How does an antibody grip a surface where oily side chains lie among charged ones? This largely helical site on a HAD hydrolase-like protein from Clostridioides difficile poses that problem: covering its leucines and isoleucines also takes water away from neighboring polar groups, many of them acidic.

Target: MKTYKFIFFDADDTLFDFKKSESHAFKKLLSEFDLEFNFENYIESYRNISDKLWLDLEKNIITLNELKLLRFELFANKISLDVDSETLSKMYLNFLGECTFLITGAIDILPYLKKKYTIAIITNGISAVQKKRLENSRSQKV

Starting antibody Fv: VH: EVQLVESGGGLVQPGKSLKLSCEASGFTFRYYAMHWVRQAPGRGLESVAYISSDGSDIKYADAVKGRFTVSRDNAKNLLFLQMNILKSEDTAMYYCARGFAVLNYWGQGTMVTVSS VL: DIQMTQSPSSLPASLGDRVTINCQASQDKKIIVNWYQQKPGKAPKLLIYYTDILKDGVPSRFSGSGSGRDSSFTISSLESEDIGSYYCQQINYRPLTFGPGTKLEIK

Computed backbone of the complex, before any changes:
């Protein structure tokens, strides 16, 4: 990442509607355990936990792999859900990966920026999104 | 209710082997990571081993690496600790505990005494 | 493996005292910790996880905090049932490691 002409995008807030994707994935996760009825309270609790863990990741206190498991371990403990964090994490990430809620303006500007710069996606999210960016750059240009 | 029951402890001579078991009930065992933690008499807690829910990720404390092996049988709800080349300093109460990083359920322990 | 220290190793205190137990990583590593209480002859009991989150059913007189290599555990007003040993455990480096413990006793 030492090239002179890079532009970096935050995929969570710039290219994708992160809150729509998060809400969709989390709602599907809750429905697997018949907990969707209390979505608003559960999503609030999850977001409070998730926000704290992302701050700790930014401070290099935890790793991304740890964050993926800890957010669901802490959430499950908080709401007394007897499901392990590895299972919850895998389910959530699968549902999240099915979501492509793009922010409307990003589609219009990407072809222009691609002509002038090497485009990379930086995310606070899972490294699999960065791999998909490299493999699917044509779809993200549109 | 979550229950963890350790067994297989006892008196054993230095250099010999012993295999501990932990039987899990009241939860879906194959979904949870597990730990072995030990406590020498009058001493503090010491991590021994970690095993992920599907057994694909295993970690050992330096003091037991190369001598102890953790394993699990998810079909039978059993966690194991194979202890080889036992030393007097391995004398301890051995607990199994459930969780990735938050160990909120513990067994009652099984005592291992290594003495000639 | 990350070595942890705790201070004090033994803490005599009177009922109603505010007590504080400290925990530190031996290396220049930022830590996140859990805190456990252990009564004689019993398995450890989780009190606080992720530095400052109180487990459900644990009295509010217990609290935790942390910054960098350091974490602390506080009982705001000691009660007789709080006697026992207290252990910190760091949770962000594998394998997880415990502090050596602090024995809390009534004077």
């Amino acid at each position: 990442m030492k090239t002179y002409k890079f532009i970096f995008f935050d995929a969570d807030d710039t290219l994708f509607d992160f809150k729509k994707s998060e809400s969709h994935a989390f709602k599907k996760l809750l429905s697997e355990f018949d907990l969707e009825f209390n979505f608003e309270n559960y999503i609030e609790s999850y977001r409070n936990i998730s926000d704290k863990l992302w701050l700790d990741l930014e401070k290099n206190i935890i790793t991304l792999n740890e964050l993926k498991l800890l957010r669901f371990e802490l959430f499950a403990n908080k709401i007394s859900l007897d499901v392990d964090s590895e299972t919850l994490s895998k389910m959530y990430l699968n549902f999240l990966g099915e979501c492509t809620f793009l922010i409307t303006g990003a589609i219009d500007i990407l072809p222009y920026l691609k002509k002038k710069y090497t485009i990379a996606i930086i995310t606070n999210g899972i490294s699999a999104v960065q791999k998909k960016r490299l493999e699917n750059s044509r779809s993200q240009k549109v | 209710e979550v229950q963890l029951v350790e067994s297989g402890g006892g008196l054993v001579q230095p250099g010999k082997s012993l295999k501990l078991s932990c039987e899990a009930s009241g939860f879906t065992f194959r979904y949870y990571a597990m730990h072995w933690v030990r406590q020498a008499p009058g001493r503090g807690l010491e991590s021994v081993a970690y095993i992920s829910s599907d057994g694909s990720d295993i970690k050992y404390a330096d003091a037991v690496k190369g001598r102890f092996t953790v394993s699990r049988d998810n079909a039978k709800n059993l966690l194991f600790l194979q202890m080889n080349i036992l030393k007097s300093e391995d004398t301890a109460m051995y607990y199994c505990a459930r969780g990735f990083a938050v160990l909120n359920y513990w067994g009652q322990g099984t005592m291992v005494t290594v003495s000639s | 493996d990350i070595q942890m220290t705790q201070s004090p190793s033994s803490l005599p205190a009177s009922l109603g005292d505010r007590v504080t137990i400290n925990c530190q990583a031996s290396q220049d590593k930022k830590i996140i910790v859990n805190w456990y209480q252990q009564k004689p002859g019993k398995a450890p009991k989780l009190l606080i996880y992720y530095t400052d989150i109180l487990k459900d059913g644990v009295p509010s007189r217990f609290s935790g905090s942390g910054s960098g290599r350091d974490s602390s555990f506080t009982i705001s007003s000691l009660e007789s049932e709080d006697i026992g040993s207290y252990y910190c455990q760091q949770i962000n480096y594998r394998p997880l490691t415990f502090g050596p413990g602090t024995k809390l006793e009534i004077k």

The structures and outcomes here are all computed predictions, untested by experiment. Numbering is sequential along each chain. Binder residues are marked heavy or light, and all others belong to the target. The starting design is our first lead.

Heavy R98 forms a salt bridge with D82, and light I53 grazes L74. Is the mutant with heavy R98T and light I53V an upgrade or a downgrade?

Prediction: A downgrade, with no reliable binding arrangement. Threonine cannot replace arginine's charge, a plausible cause, though the valine may contribute.

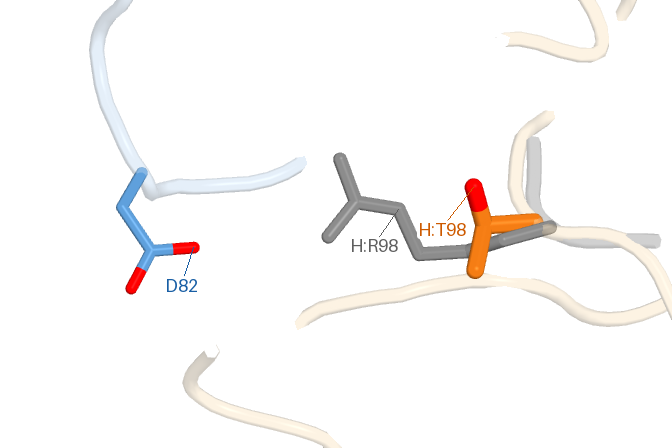
Heavy R98T near D82, with the old side chain gray, the new one orange and the target's residues blue. Throughout, dashed lines are the polar contacts of just the one model drawn; the text follows the consensus of the predictions, so the two can differ.

Light I53 and light I91 only brush L74 and L70, respectively. Do light I53L and light I91T make a weaker binder?

Prediction: Yes, weaker, and its placement is uncertain. Such marginal contacts do not explain the loss.

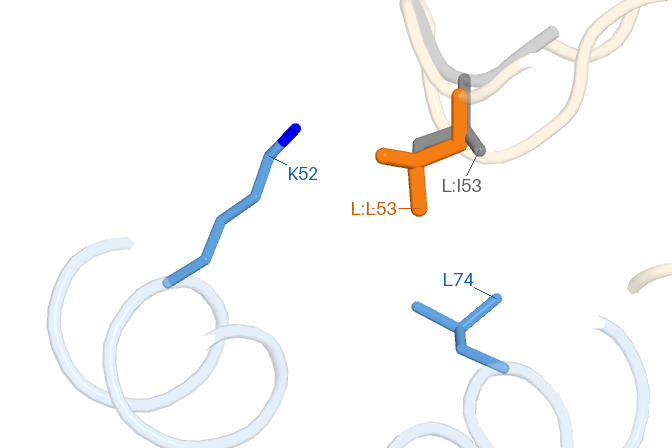
Light I53L beside target K52 and L74.

Heavy F100 rests against L69 and L70 while its backbone hydrogen-bonds to E73, and light N92 bonds to the backbone of I61. Would you expect heavy F100M with light N92S to help engagement?

Prediction: No, engagement seems unaffected. Methionine keeps those contacts and also leans on E73, heavy V102 reaches N77, and serine merely skims I61. Gains and losses may cancel, and neither substitution is kept.

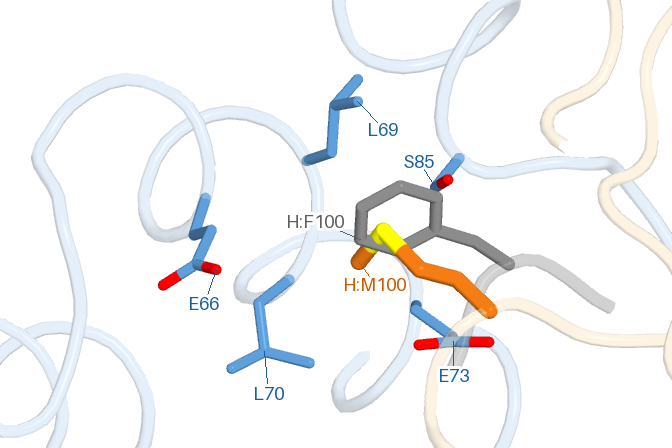
Heavy F100M among target E66, L69, L70, E73 and S85.

Heavy Y31 touches D84, while light Y50 lies against K52, L53, D56 and L74 and hydrogen-bonds to D56. Should heavy Y31L with light Y50F bind worse than the current lead?

Prediction: Yes, worse, without a dependable fit. Phenylalanine lacks the hydroxyl that bonds to D56, but either substitution could be responsible.

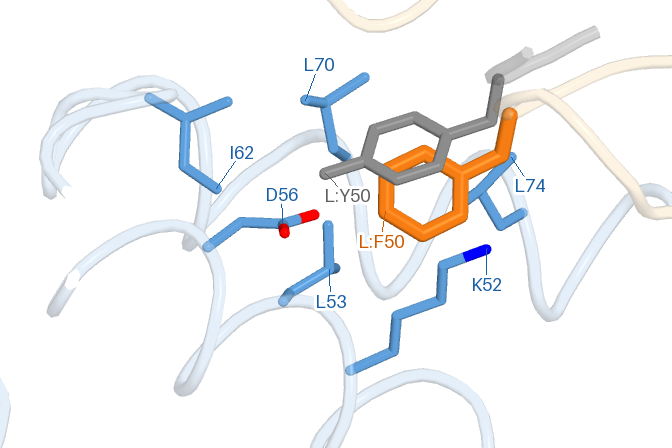
Light Y50F with target K52, L53, D56 and L74.

Heavy V102 sits against E73 and hydrogen-bonds to it through the backbone. Is heavy V102N an upgrade or a downgrade?

Prediction: A downgrade, with no clear docking position. Asparagine offers the same backbone donor, so the cost probably lies in burying a polar side chain.

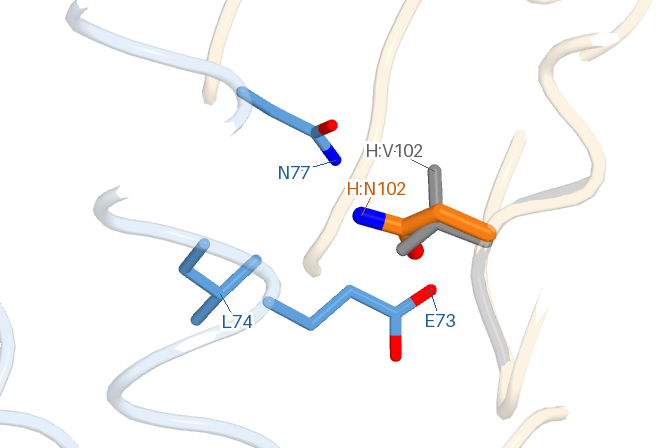
Heavy V102N near target E73, L74 and N77.

Heavy S53 hydrogen-bonds to E86. Does heavy S53A weaken binding?

Prediction: No, binding is essentially unchanged. Alanine loses the bond and hardly reaches E86, suggesting that water serves this acid about as well. The current lead stays.

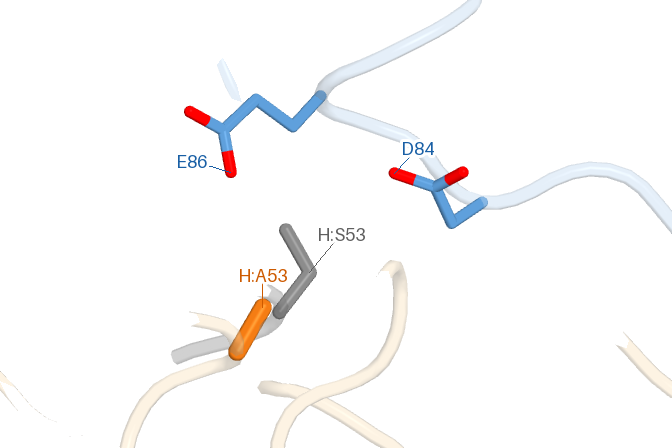
Heavy S53A beside target D84 and E86.

Heavy F100 covers L69 and L70, heavy V102 meets E73, and both backbones bond to E73. Would you expect heavy F100W with heavy V102R to help?

Prediction: No, the pair should hinder engagement, and the complex is poorly defined. Two enlarged side chains may crowd the helix, or arginine's charge may be misplaced.

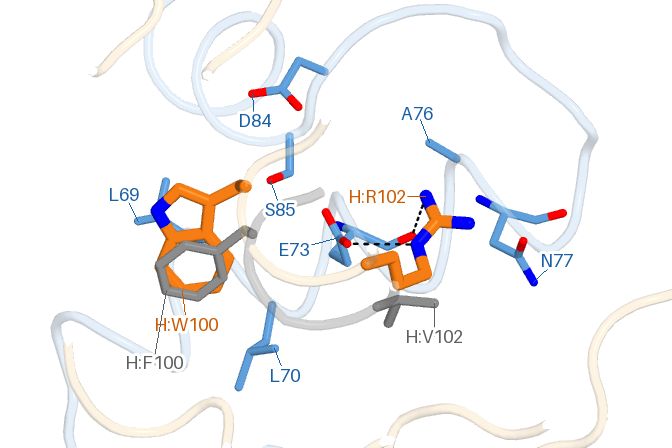
Heavy F100W and heavy V102R around target L69, L70, E73 and N77.

Heavy Y32 lies against V83 and D84. In deciding what to keep, should we expect heavy Y32F to bind worse than the current lead?

Prediction: No, it should bind better, and it becomes the current lead. The ring touches the same residues, so contacts alone do not explain the gain. Shedding a hydroxyl may make it easier to bury.

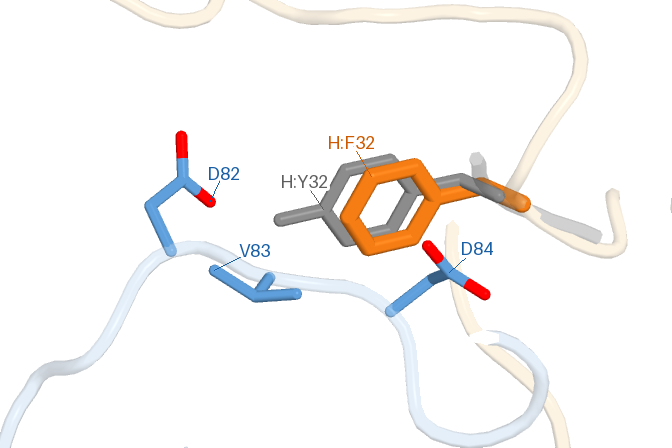
Heavy Y32F beside target D82, V83 and D84.

Heavy G99 just reaches E73, and light N92 bonds to the I61 backbone. Is heavy G99L with light N92Y an upgrade or a downgrade?

Prediction: A downgrade, with no convincing placement. Both add bulk, and losing glycine may strain the loop, but their effects cannot be separated.

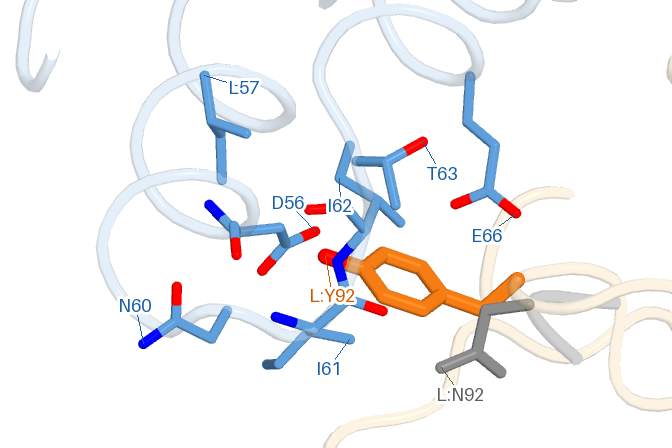
Light N92Y, laid onto the earlier design's pose, near target N60, I61, I62 and E66.

Does light N92K alone, replacing that same partner of the I61 backbone, make a weaker binder?

Prediction: Yes, far weaker, and no trustworthy complex emerges. Since serine is tolerated in an earlier pair without the hydrogen bond, lysine's length or charge is the likelier problem.

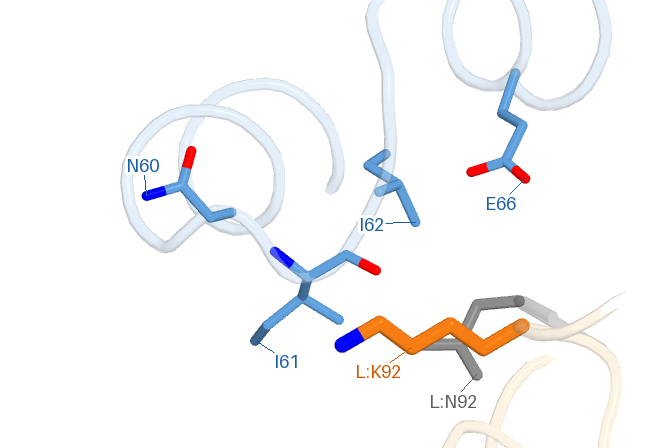
Light N92K near target N60, I61, I62 and E66.

Heavy F27 grazes D82, and heavy V102 meets E73 through side chain and backbone. Would you expect heavy F27E with heavy V102L to help?

Prediction: No, engagement seems about the same, and neither is kept. Leucine retains the E73 contacts and adds L74 and N77, while glutamate finds no lasting partner. Light Y49 trades its hydrogen bond to the K78 backbone for one to N77, and light D56 loses its bond to S80, perhaps offsetting the extra packing.

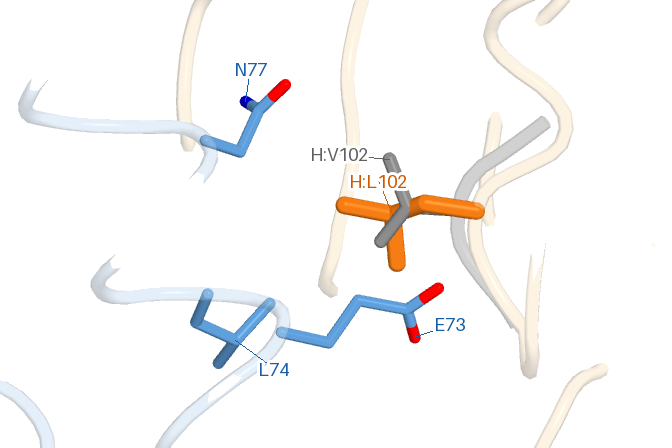
Heavy V102L with target E73, L74 and N77.

Heavy A101 offers E73 a backbone hydrogen bond, and light I53 brushes L74. Should heavy A101R with light I53F bind worse than the current lead?

Prediction: No, it should bind better, and both carry forward. Arginine keeps the backbone bond, lies along E66 and L70, and forms a salt bridge with E66. Phenylalanine reaches I49 and K52, and light Y50 gains contact with L70. Charge pairing and wider coverage may both contribute.

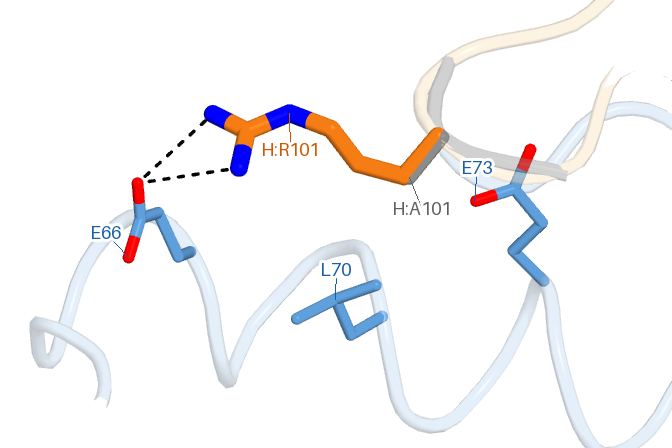
Heavy A101R with target E66, L70 and E73.

Heavy F100 now touches L69, L70 and E73, while light Y50 nestles among K52, L53, L70 and L74 and bonds to D56. Is heavy F100M with light Y50W an upgrade or a downgrade?

Prediction: A large downgrade, with the binding geometry unresolved. Methionine is tolerated in an earlier mutant, so suspicion falls on tryptophan, which is bulkier than tyrosine and lacks its hydroxyl.

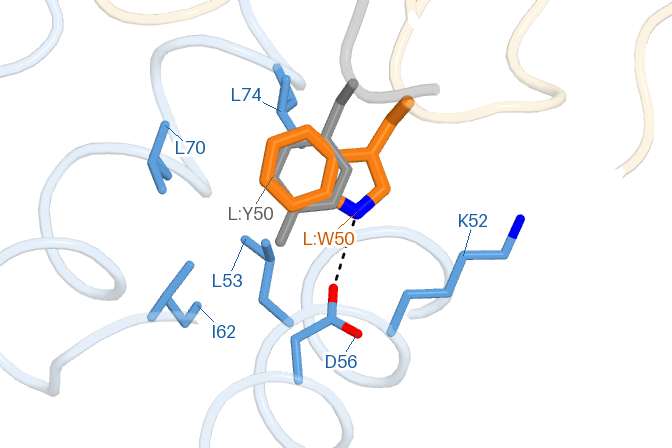
Light Y50W among target K52, L53, D56, L70 and L74.

Heavy Y31 contacts D84, and heavy F100 spans L69, L70 and E73. Do heavy Y31K and heavy F100W make a weaker binder?

Prediction: No, a stronger one, which becomes the current lead. Lysine stays against D84, and tryptophan adds E66 to the old ring's contacts. Heavy V102 and heavy N104 settle against N77, and light Y49 bonds to the L74 backbone. Meanwhile, heavy S53 loses its E86 bond, heavy R101 its packing against E66, and light Y50 its L70 contact. A broader ring and a positive charge near an acid may both help. Tryptophan's success here hints that heavy V102R drives the earlier pair's loss.

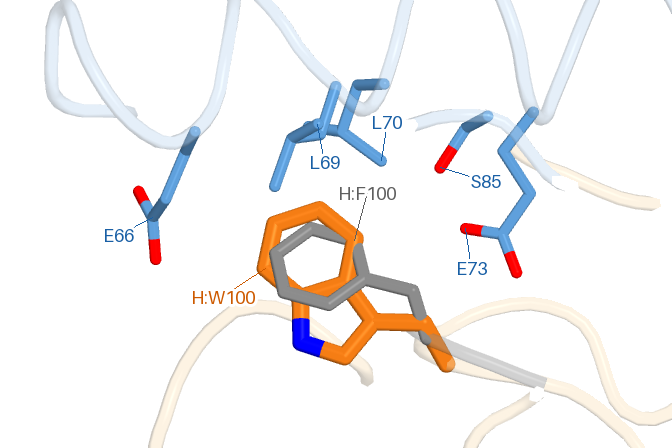
Heavy F100W among target E66, L69, L70, E73 and S85.

Light K29 has no consistent contact with the target. Would you expect light K29M to help?

Prediction: No, engagement seems unaffected, and the current lead stays. Methionine finds no partner either. Elsewhere, light N92 regains a bond to the I61 backbone, while the light Y50 backbone loses one to K52.

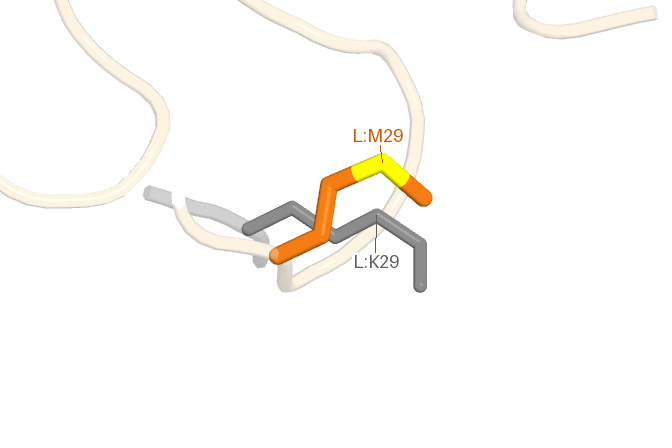
Light K29M, with no target residue close enough to draw.

The best design carries heavy Y31K, heavy Y32F, heavy F100W, heavy A101R and light I53F. It is predicted to bind far better than the start, with a confidently modelled interface.

Final sequence: VH: EVQLVESGGGLVQPGKSLKLSCEASGFTFRKFAMHWVRQAPGRGLESVAYISSDGSDIKYADAVKGRFTVSRDNAKNLLFLQMNILKSEDTAMYYCARGWRVLNYWGQGTMVTVSS VL: DIQMTQSPSSLPASLGDRVTINCQASQDKKIIVNWYQQKPGKAPKLLIYYTDFLKDGVPSRFSGSGSGRDSSFTISSLESEDIGSYYCQQINYRPLTFGPGTKLEIK

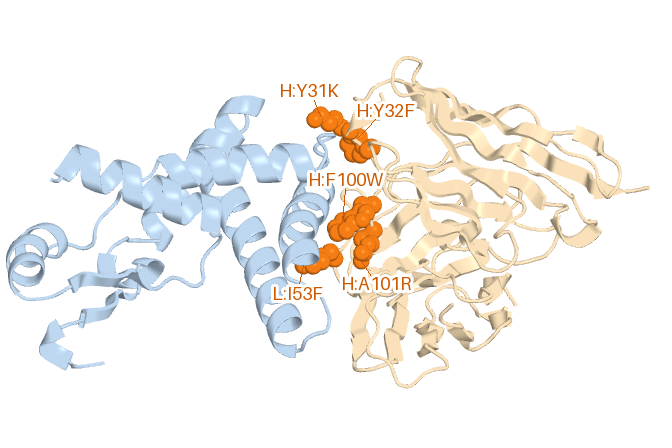
The final complex, with the target pale blue, the binder pale orange and the side chains that differ from the start as orange spheres.

The predictions favor a heavy-chain loop whose backbone at positions 100 to 102 hydrogen-bonds to E73. Its preferred side chains are a large hydrophobe at heavy 100 over L69 and L70, arginine at heavy 101 toward E66, and valine or leucine at heavy 102, with heavy N104 bonding to N77 nearby. Along the target's acidic loop, they favor heavy R98 paired with D82, heavy K31 beside D84, and phenylalanine at heavy 32, the only gain traced to a single substitution.

On the other chain, they favor light Y50 bonding to D56, light D52 pairing with K52, and an aromatic ring at light 53 reaching I49. Light Y49 covers L74 and N77, while light K30 and light I32 rest against I61. They argue against polar side chains at heavy 102 and long or bulky ones at light 92. With less certainty, since the evidence comes from paired substitutions, they also discourage replacing light Y50, removing the charge at heavy 98 or enlarging heavy G99.